# Fitting a helical minibinder to a putative quinol monooxygenase

How can helices cover a patch of greasy side chains while satisfying the charged and polar groups around it? That is the problem posed by this site on a putative quinol monooxygenase from Acetobacter, where strands display aliphatic and aromatic residues and loops carry both positive and negative charge.

Target sequence: MIIRRRSIASLFGLSFLFLLRTPSASSKDREQLPRYYKVVQYFATAESFNPFLDACRENADASSKEHGILGFSFFAAPATPFSLTVIETYKDQLSSKEHMNTEHFKKFIENLKRLQIKRTVIEGSDFHLIDDKSTN

Starting binder, 65 residues: MEKVDFSGMSVNEALQYVKKVAGNEARLKQLEAYLEERIKTADPQEQFKIRIVLAIVRAEMKALQ

Here is the predicted structure of the unmutated complex.
């Protein structure tokens, strides 16, 4: 059986030499490509907010164990009652797709449907936080 | 150890800085500390944006572990 792992080591050597020749320009070599981000806003009601928060905590706890998730955190949006913003940082886009195939994600989606939670999503590898009229 | 001056940086510029310096724990920690101070005097809309960038900074620091 053929193992082809040794050919990758030469790429790291080239990166090291590049850093030695152009240290001020090498900050781009440190950029992780391609991270994948989601900013998700959820909108509940007074009645559904607490059971929605419980579902979010359960999903976030399970999601934090996924190797492809670098961050999964949430906070209340002060200007919008009964809303929640979730910041999801994935190693790559494939990791975000793998998350959507998990049993805890499927359970979370069932909870959103049962509680009639509305949501909006901004996602991608490149996005901007625009002013409050554009970003929410 | 050279200080980075974040004064005058918009929250979107801070987000681009996180992407630019991913893999550099010292730079990420400097930005985190700055944003943690800035959020204390920010209005609610600015706080919302800062919390998003802080979450991403912390995710990038976790990726270095």
């Amino acid at each position: 059986m053929i193992i082809r792992r040794r050919s990758i080591a030469s790429l790291f050597g080239l990166s090291f030499l590049f850093l030695l020749r152009t240290p001020s320009a090498s900050s781009k070599d440190r950029e992780q490509l391609p991270r994948y981000y989601k900013v998700v806003q959820y909108f509940a009601t007074a009645e559904s907010f607490n059971p929605f928060l419980d579902a979010c905590r359960e999903n976030a706890d399970a999601s934090s164990k996924e190797h492809g998730i670098l961050g999964f955190s949430f906070f209340a949006a002060p200007a919008t009652p009964f809303s929640l913003t979730v910041i999801e940082t994935y190693k790559d886009q494939l990791s975000s797709k793998e998350h959507m195939n998990t049993e805890h994600f499927k359970k979370f989606i069932e909870n959103l449907k049962r509680l009639q939670i509305k949501r909006t999503v901004i996602e991608g590898s490149d996005f901007h936080l625009i002013d409050d009229k554009s970003t929410n | 150890m050279e200080k980075v001056d974040f004064s005058g940086m918009s929250v979107n510029e801070a987000l681009q800085y996180v992407k630019k310096v991913a893999g550099n724990e010292a730079r990420l920690k400097q930005l985190e500390a700055y944003l943690e101070e800035r959020i204390k005097t920010a209005d609610p809309q600015e706080q919302f944006k800062i919390r998003i960038v802080l979450a991403i900074v912390r995710a990038e620091m976790k990726a270095l572990q």

At the start, binder helix 3 lies across the target's strands, while helix 1 meets the target loop from D126 to L129. All structures and changes in binding here come from computation, not experiment. Each variant is made from, and compared with, the best design so far, called the incumbent.

## 1. E60P

Q: What does proline do in place of binder E60, on helix 3?

A: It is predicted to diminish binding sharply. E60 forms a salt bridge with target R35, whereas the variant has no reliable placement. Proline removes the charge and may also distort the helix.

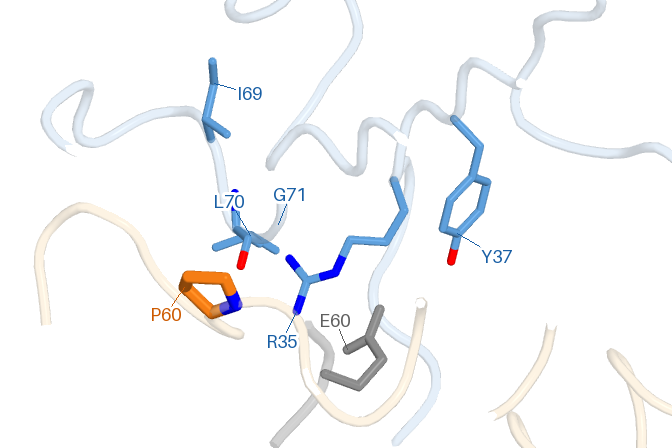
E60P overlaid on the incumbent's pose, with the old side chain gray, the new one orange, and target residues including R35 and Y37 blue. Throughout, dashed lines are the polar contacts of just the one model drawn; the text follows the consensus of the predictions, so the two can differ.

## 2. E60R

Q: How does arginine fare at the same position?

A: Far weaker binding is predicted, with no convincing docked arrangement. Arginine suits helices, but it puts a positive charge where target R35 would probably repel it.

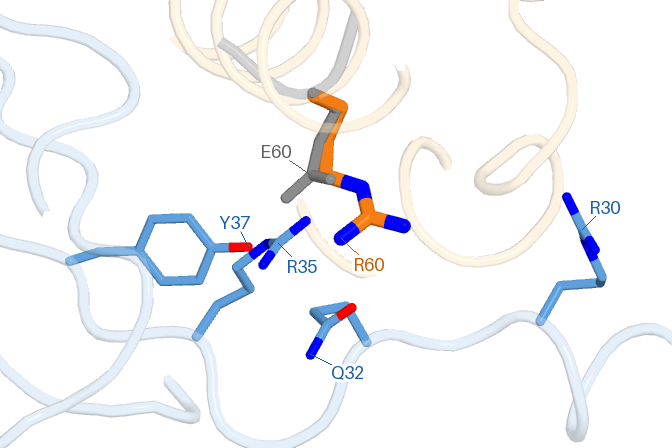
E60R overlaid on the incumbent's pose, near target R30, Q32, R35 and Y37.

## 3. I52Y

Q: What follows when binder I52, on helix 3, becomes tyrosine?

A: Predicted binding is about the same, and I52 stays. Tyrosine keeps the contacts with target V39 and I87 and adds L129. However, the binder shifts, and its N12 and K49 lose hydrogen bonds to the target backbone, so gains and losses may cancel.

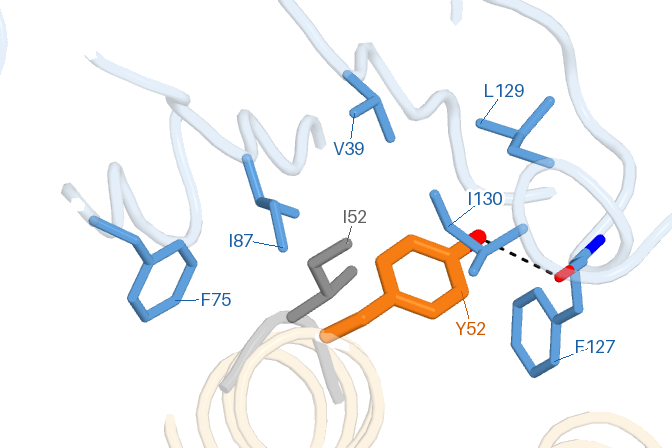
I52Y among target V39, F75, I87 and L129.

## 4. A59Y

Q: And tyrosine for binder A59, further along helix 3?

A: This variant is predicted to bind much more weakly. Alanine's methyl group rests against target L70 and T89. With tyrosine, no dependable complex emerges, suggesting that the ring lacks room.

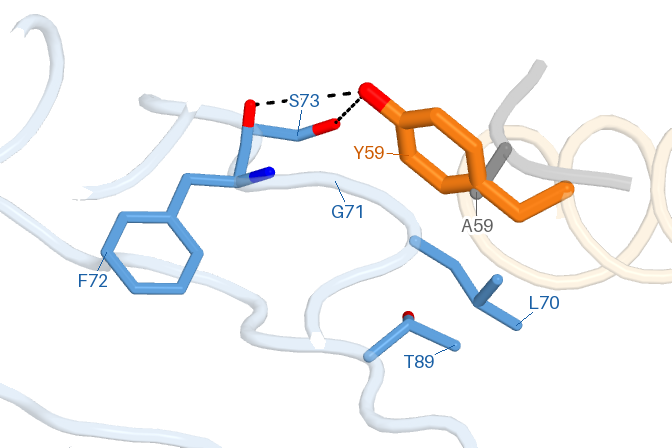
A59Y beside target L70, G71, S73 and T89.

## 5. F48Y, R51I, E60D

Q: What do these three helix 3 substitutions do together?

A: They are predicted to diminish binding greatly, leaving the binder's position uncertain. In the incumbent, F48 touches target F75 and T85, R51 leans on target F75, and E60 pairs with target R35. An added hydroxyl, a branched side chain or a shorter acid could each be responsible.

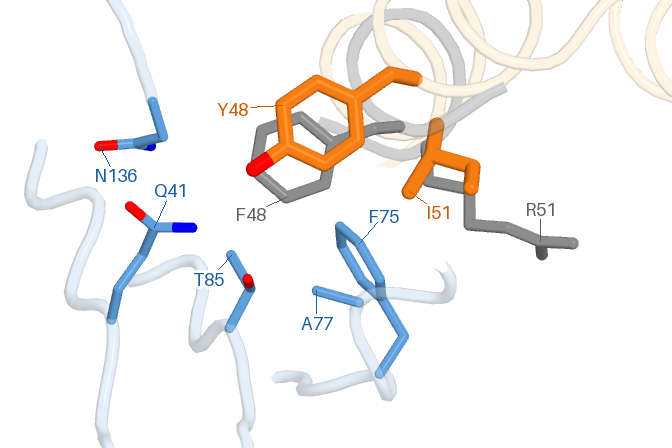
F48Y and R51I overlaid on the incumbent's pose, near target Q41, F75 and T85.

## 6. Q45N

Q: Does shortening binder Q45, on helix 3, to asparagine matter?

A: Binding is predicted to be essentially unchanged, so Q45 remains. Glutamine touches target D132, while asparagine finds no lasting partner and the binder shifts. That contact seems to contribute little.

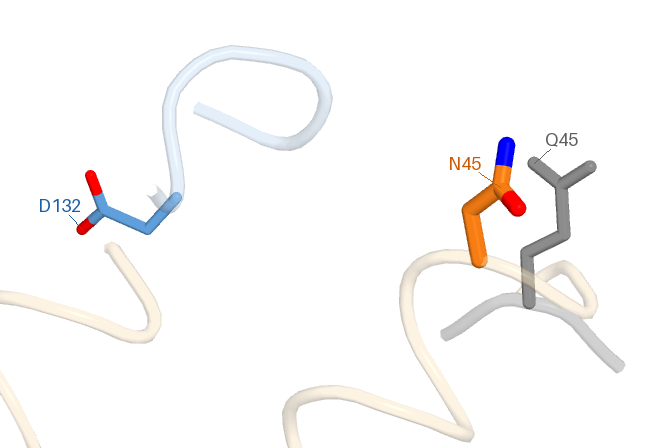
Q45N with target D132.

## 7. K19Y, Q45K, R51L

Q: What comes of combining K19Y on helix 1 with Q45K and R51L on helix 3?

A: Predicted binding falls steeply. The original residues supply, respectively, a salt bridge to target D126 and contacts with target D132 and F75. The variant cannot be placed with confidence, and the loss cannot be assigned to any one substitution.

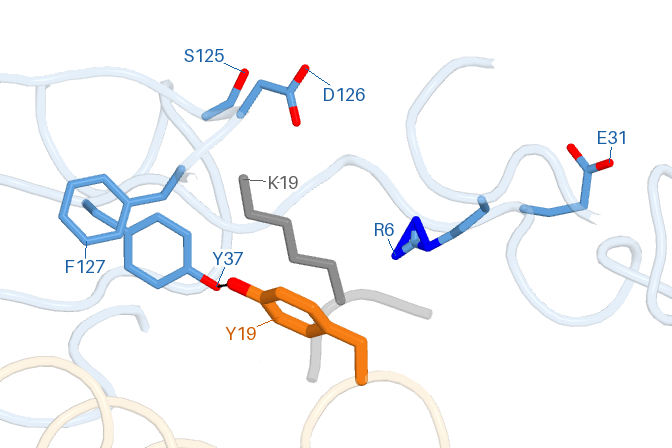
K19Y near target Y37, S125, D126 and F127.

## 8. E60M

Q: What happens with methionine at binder position 60?

A: The variant is predicted to bind far more weakly and has no well-defined pose. Methionine is neutral and comfortable in helices, but cannot form a salt bridge with target R35. Losing the acid is the simplest explanation shared by proline, arginine and methionine.

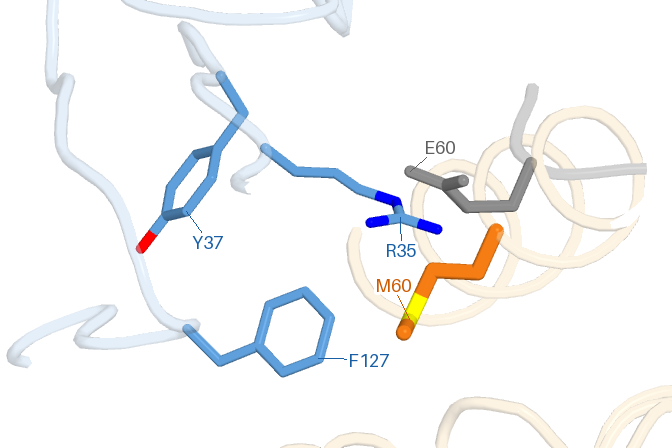
E60M beside target R35, Y37 and F127.

## 9. N12Q

Q: Does lengthening binder N12, on helix 1, to glutamine matter?

A: It is predicted to boost binding, and this variant becomes the incumbent. Like asparagine, glutamine touches target H128 and hydrogen-bonds to the backbone of target L129. It gives up packing against L129 but adds a hydrogen bond to H128, plausibly because its amide reaches further.

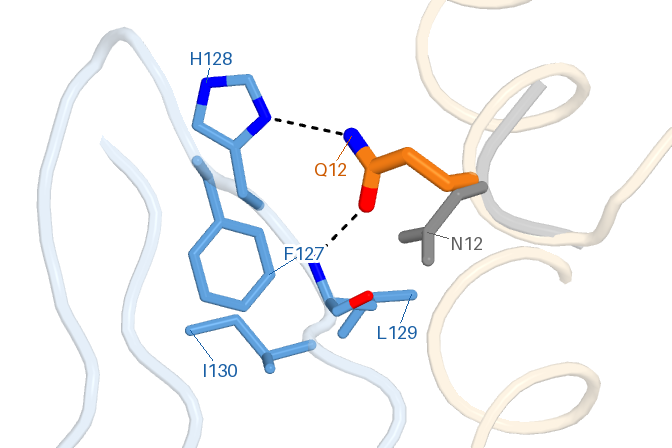
N12Q alongside target F127, H128, L129 and I130.

## 10. L15I, Q16R, Y34H

Q: How do L15I and Q16R on helix 1 fare with Y34H on helix 2?

A: Weaker binding is predicted, so the incumbent stands. Binder position 15 still touches target F127, and positions 16 and 34 have no stable partner before or after. The binder shifts: its K62 gains target L70, but its F48 and I52 lose target Q41 and V39, respectively. Looser seating on the strands may explain the decline.

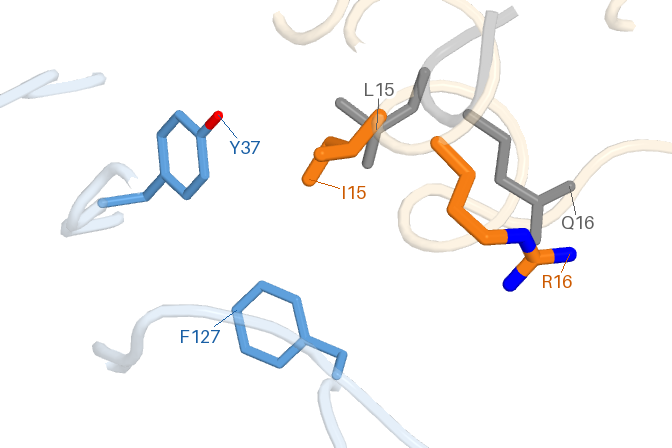
L15I and Q16R near target Y37 and F127, with the old binder overlaid on the new pose.

## 11. L15I, Q16R, V18A

Q: How does the same pair fare with V18A on helix 1?

A: This variant is predicted to bind more tightly, and all three substitutions carry forward. In a shifted pose, I15 reaches target Y37 as well as F127, and R16 now lies against target H128. Binder Q12 trades its packing on H128 for target I122 and F127, while binder V11 also meets I122.

Neither V18 nor A18 holds a target contact, so the smaller residue may act by letting helix 1 settle differently. Because Y34H is also absent, the comparison with the previous variant does not isolate V18A.

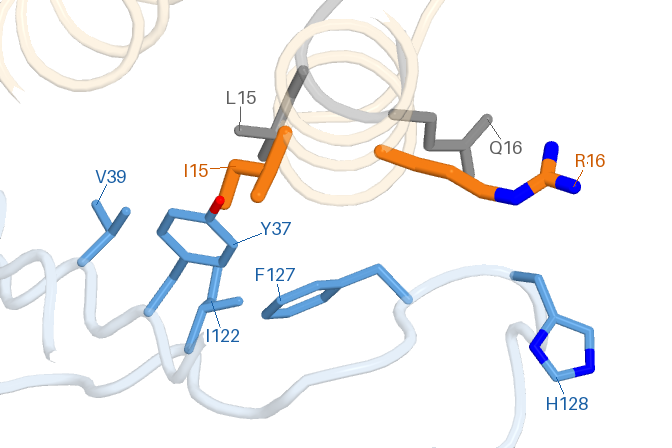
L15I and Q16R near target Y37, I122, F127 and H128, with the old binder overlaid on the new pose.

## 12. R51H

Q: What does histidine do in place of binder R51?

A: It is predicted to diminish binding severely. Both side chains touch target F75, and elsewhere binder I56 loses target I87. These modest contact changes do not explain so large a drop.

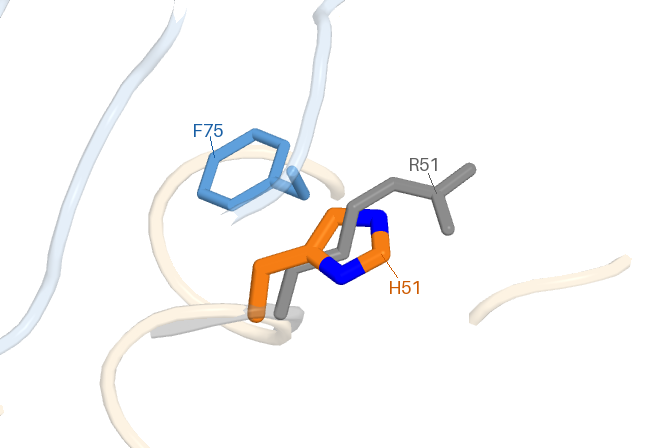
R51H with target F75.

## 13. R16E, F48Y, E60D

Q: What if a charge reversal on helix 1, R16E, accompanies the conservative F48Y and E60D?

A: Much weaker binding is expected. Binder position 16 loses target H128. Y48 keeps target F75 and T85, hydrogen-bonds to the latter, and exchanges target Q41 for A77 and P78. D60 retains the salt bridge to target R35 and the incumbent's hydrogen bond to target Y37, but no longer packs against R35.

As the pose shifts, binder Q12, K19 and I52 also lose interactions. A new hydrogen bond evidently need not offset scattered losses.

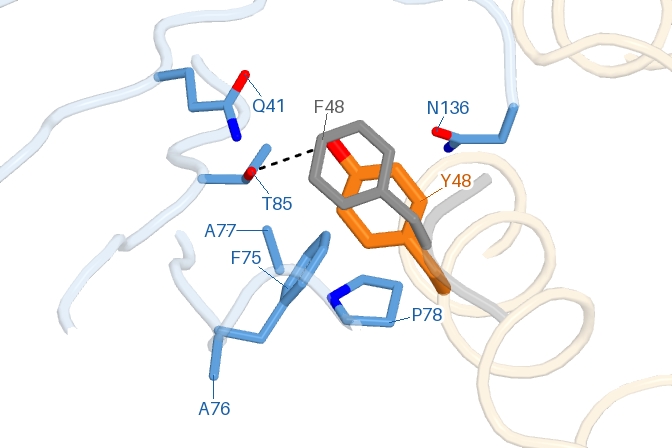
F48Y among target Q41, F75, A77, P78 and T85.

## 14. I15V, A59P, K62E

Q: What results from I15V on helix 1 with A59P and K62E on helix 3?

A: Modelled binding drops sharply, and no trustworthy pose is found. In the incumbent, I15 meets target Y37 and F127, A59 meets target L70 and T89, and K62 only grazes L70. Proline within the helix is a plausible culprit, though it is not tested alone here.

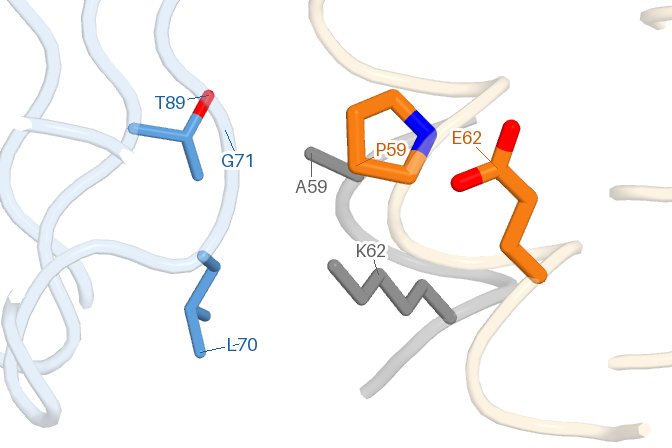
A59P and K62E overlaid on the incumbent's pose, near target L70, G71 and T89.

## 15. F48L, R51M, A59F

Q: How does helix 3 respond to these three hydrophobic replacements?

A: The variant is predicted to bind far more weakly, with no clear docking position. Binder F48 and R51, which both touch target F75, change together. Phenylalanine at 59 may also crowd target L70 and T89, as suspected for tyrosine.

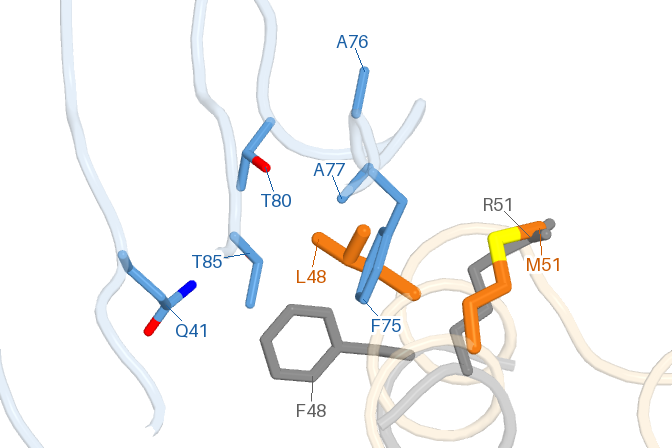
F48L and R51M overlaid on the incumbent's pose, near target Q41, F75 and T85.

## 16. A59L

Q: What about leucine alone at binder position 59?

A: A large loss of binding is predicted, again without a reliable pose. Leucine is chemically compatible with target L70 and favors helices, so bulk is the likely problem in the space that alanine fills.

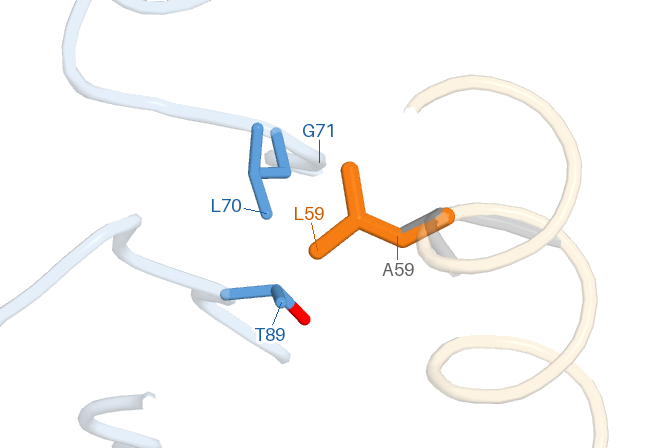
A59L overlaid on the incumbent's pose, beside target L70, G71 and T89.

## 17. I15R, R16M, R51E

Q: What happens when these substitutions redistribute charge across helices 1 and 3?

A: They are predicted to diminish binding greatly. R15 keeps target F127 and forms a salt bridge with target D131, but leaves Y37. M16 loses target H128, while E51 still touches target F75. The binder shifts, and its V11 and Q12 come off target I122. The new charge pair apparently cannot compensate for the other changes.

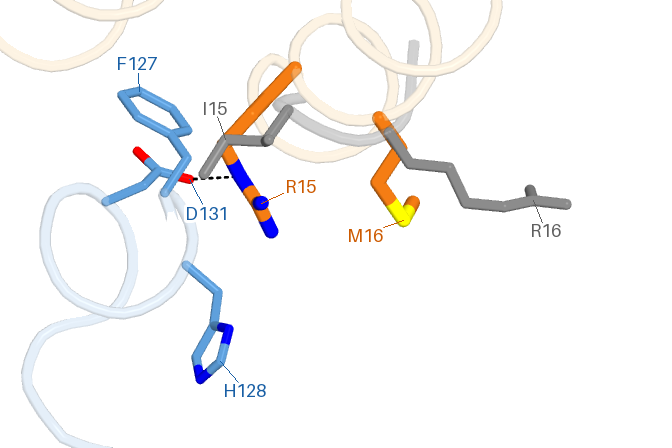
I15R and R16M near target F127, H128 and D131, with the old binder overlaid on the new pose.

## 18. I15F, K20Q, R51K

Q: What is the effect of I15F and K20Q on helix 1 with R51K on helix 3?

A: The variant is predicted to bind more weakly. F15 adds target L129 to Y37 and F127, K51 keeps target F75, and position 20 still has no steady partner. In the shifted pose, binder Q12 gains target H128 and hydrogen bonds to the loop's backbone but stops packing on F127, and both it and binder V11 lose target I122. The lost packing may outweigh the gains.

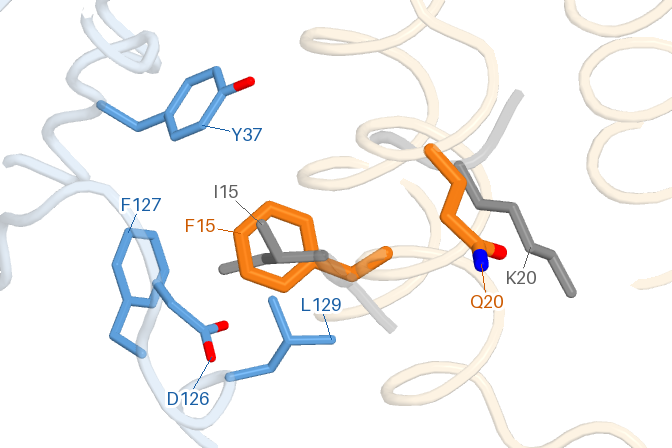
I15F and K20Q near target Y37, D126, F127 and L129, with the old binder overlaid on the new pose.

## What this target wants

The best design is variant 11, carrying N12Q, L15I, Q16R and V18A. It is predicted to bind far more tightly than the starting binder, with a confidently modelled interface.

Final sequence: MEKVDFSGMSVQEAIRYAKKVAGNEARLKQLEAYLEERIKTADPQEQFKIRIVLAIVRAEMKALQ

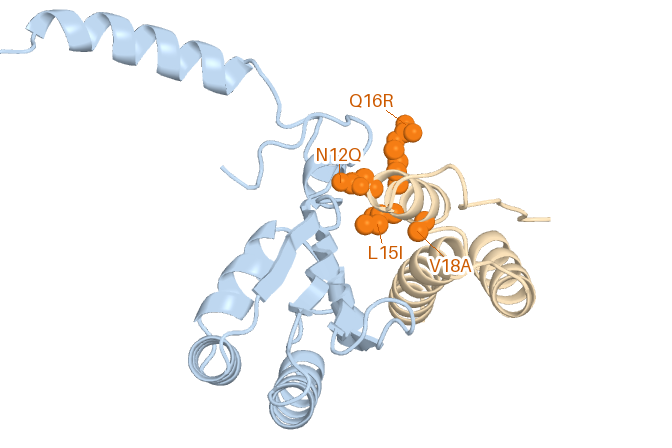
The whole final complex, with the target pale blue, the binder pale orange and side chains that differ from the start as orange spheres.

On binder helix 3, the predictions favor keeping the nonpolar face of F48, I52, A55, I56, A59 and A63 against the target's strands. They favor a small alanine at 59, glutamate at 60 to engage target R35 and Y37, and arginine over histidine at 51, beside target F75. In the starting design, tyrosine at 52 and asparagine at 45 are each tolerated without benefit.

On helix 1, they favor glutamine at 12 and, as a group, isoleucine at 15, arginine at 16 and alanine at 18. Together with binder V11 and K19, this arrangement covers target Y37, I122, S125, F127 and H128.

The predictions argue against bulk at 59, loss of the acid at 60 and proline within helix 3. They also discourage pursuing an extra hydrogen bond or salt bridge at the expense of packing elsewhere.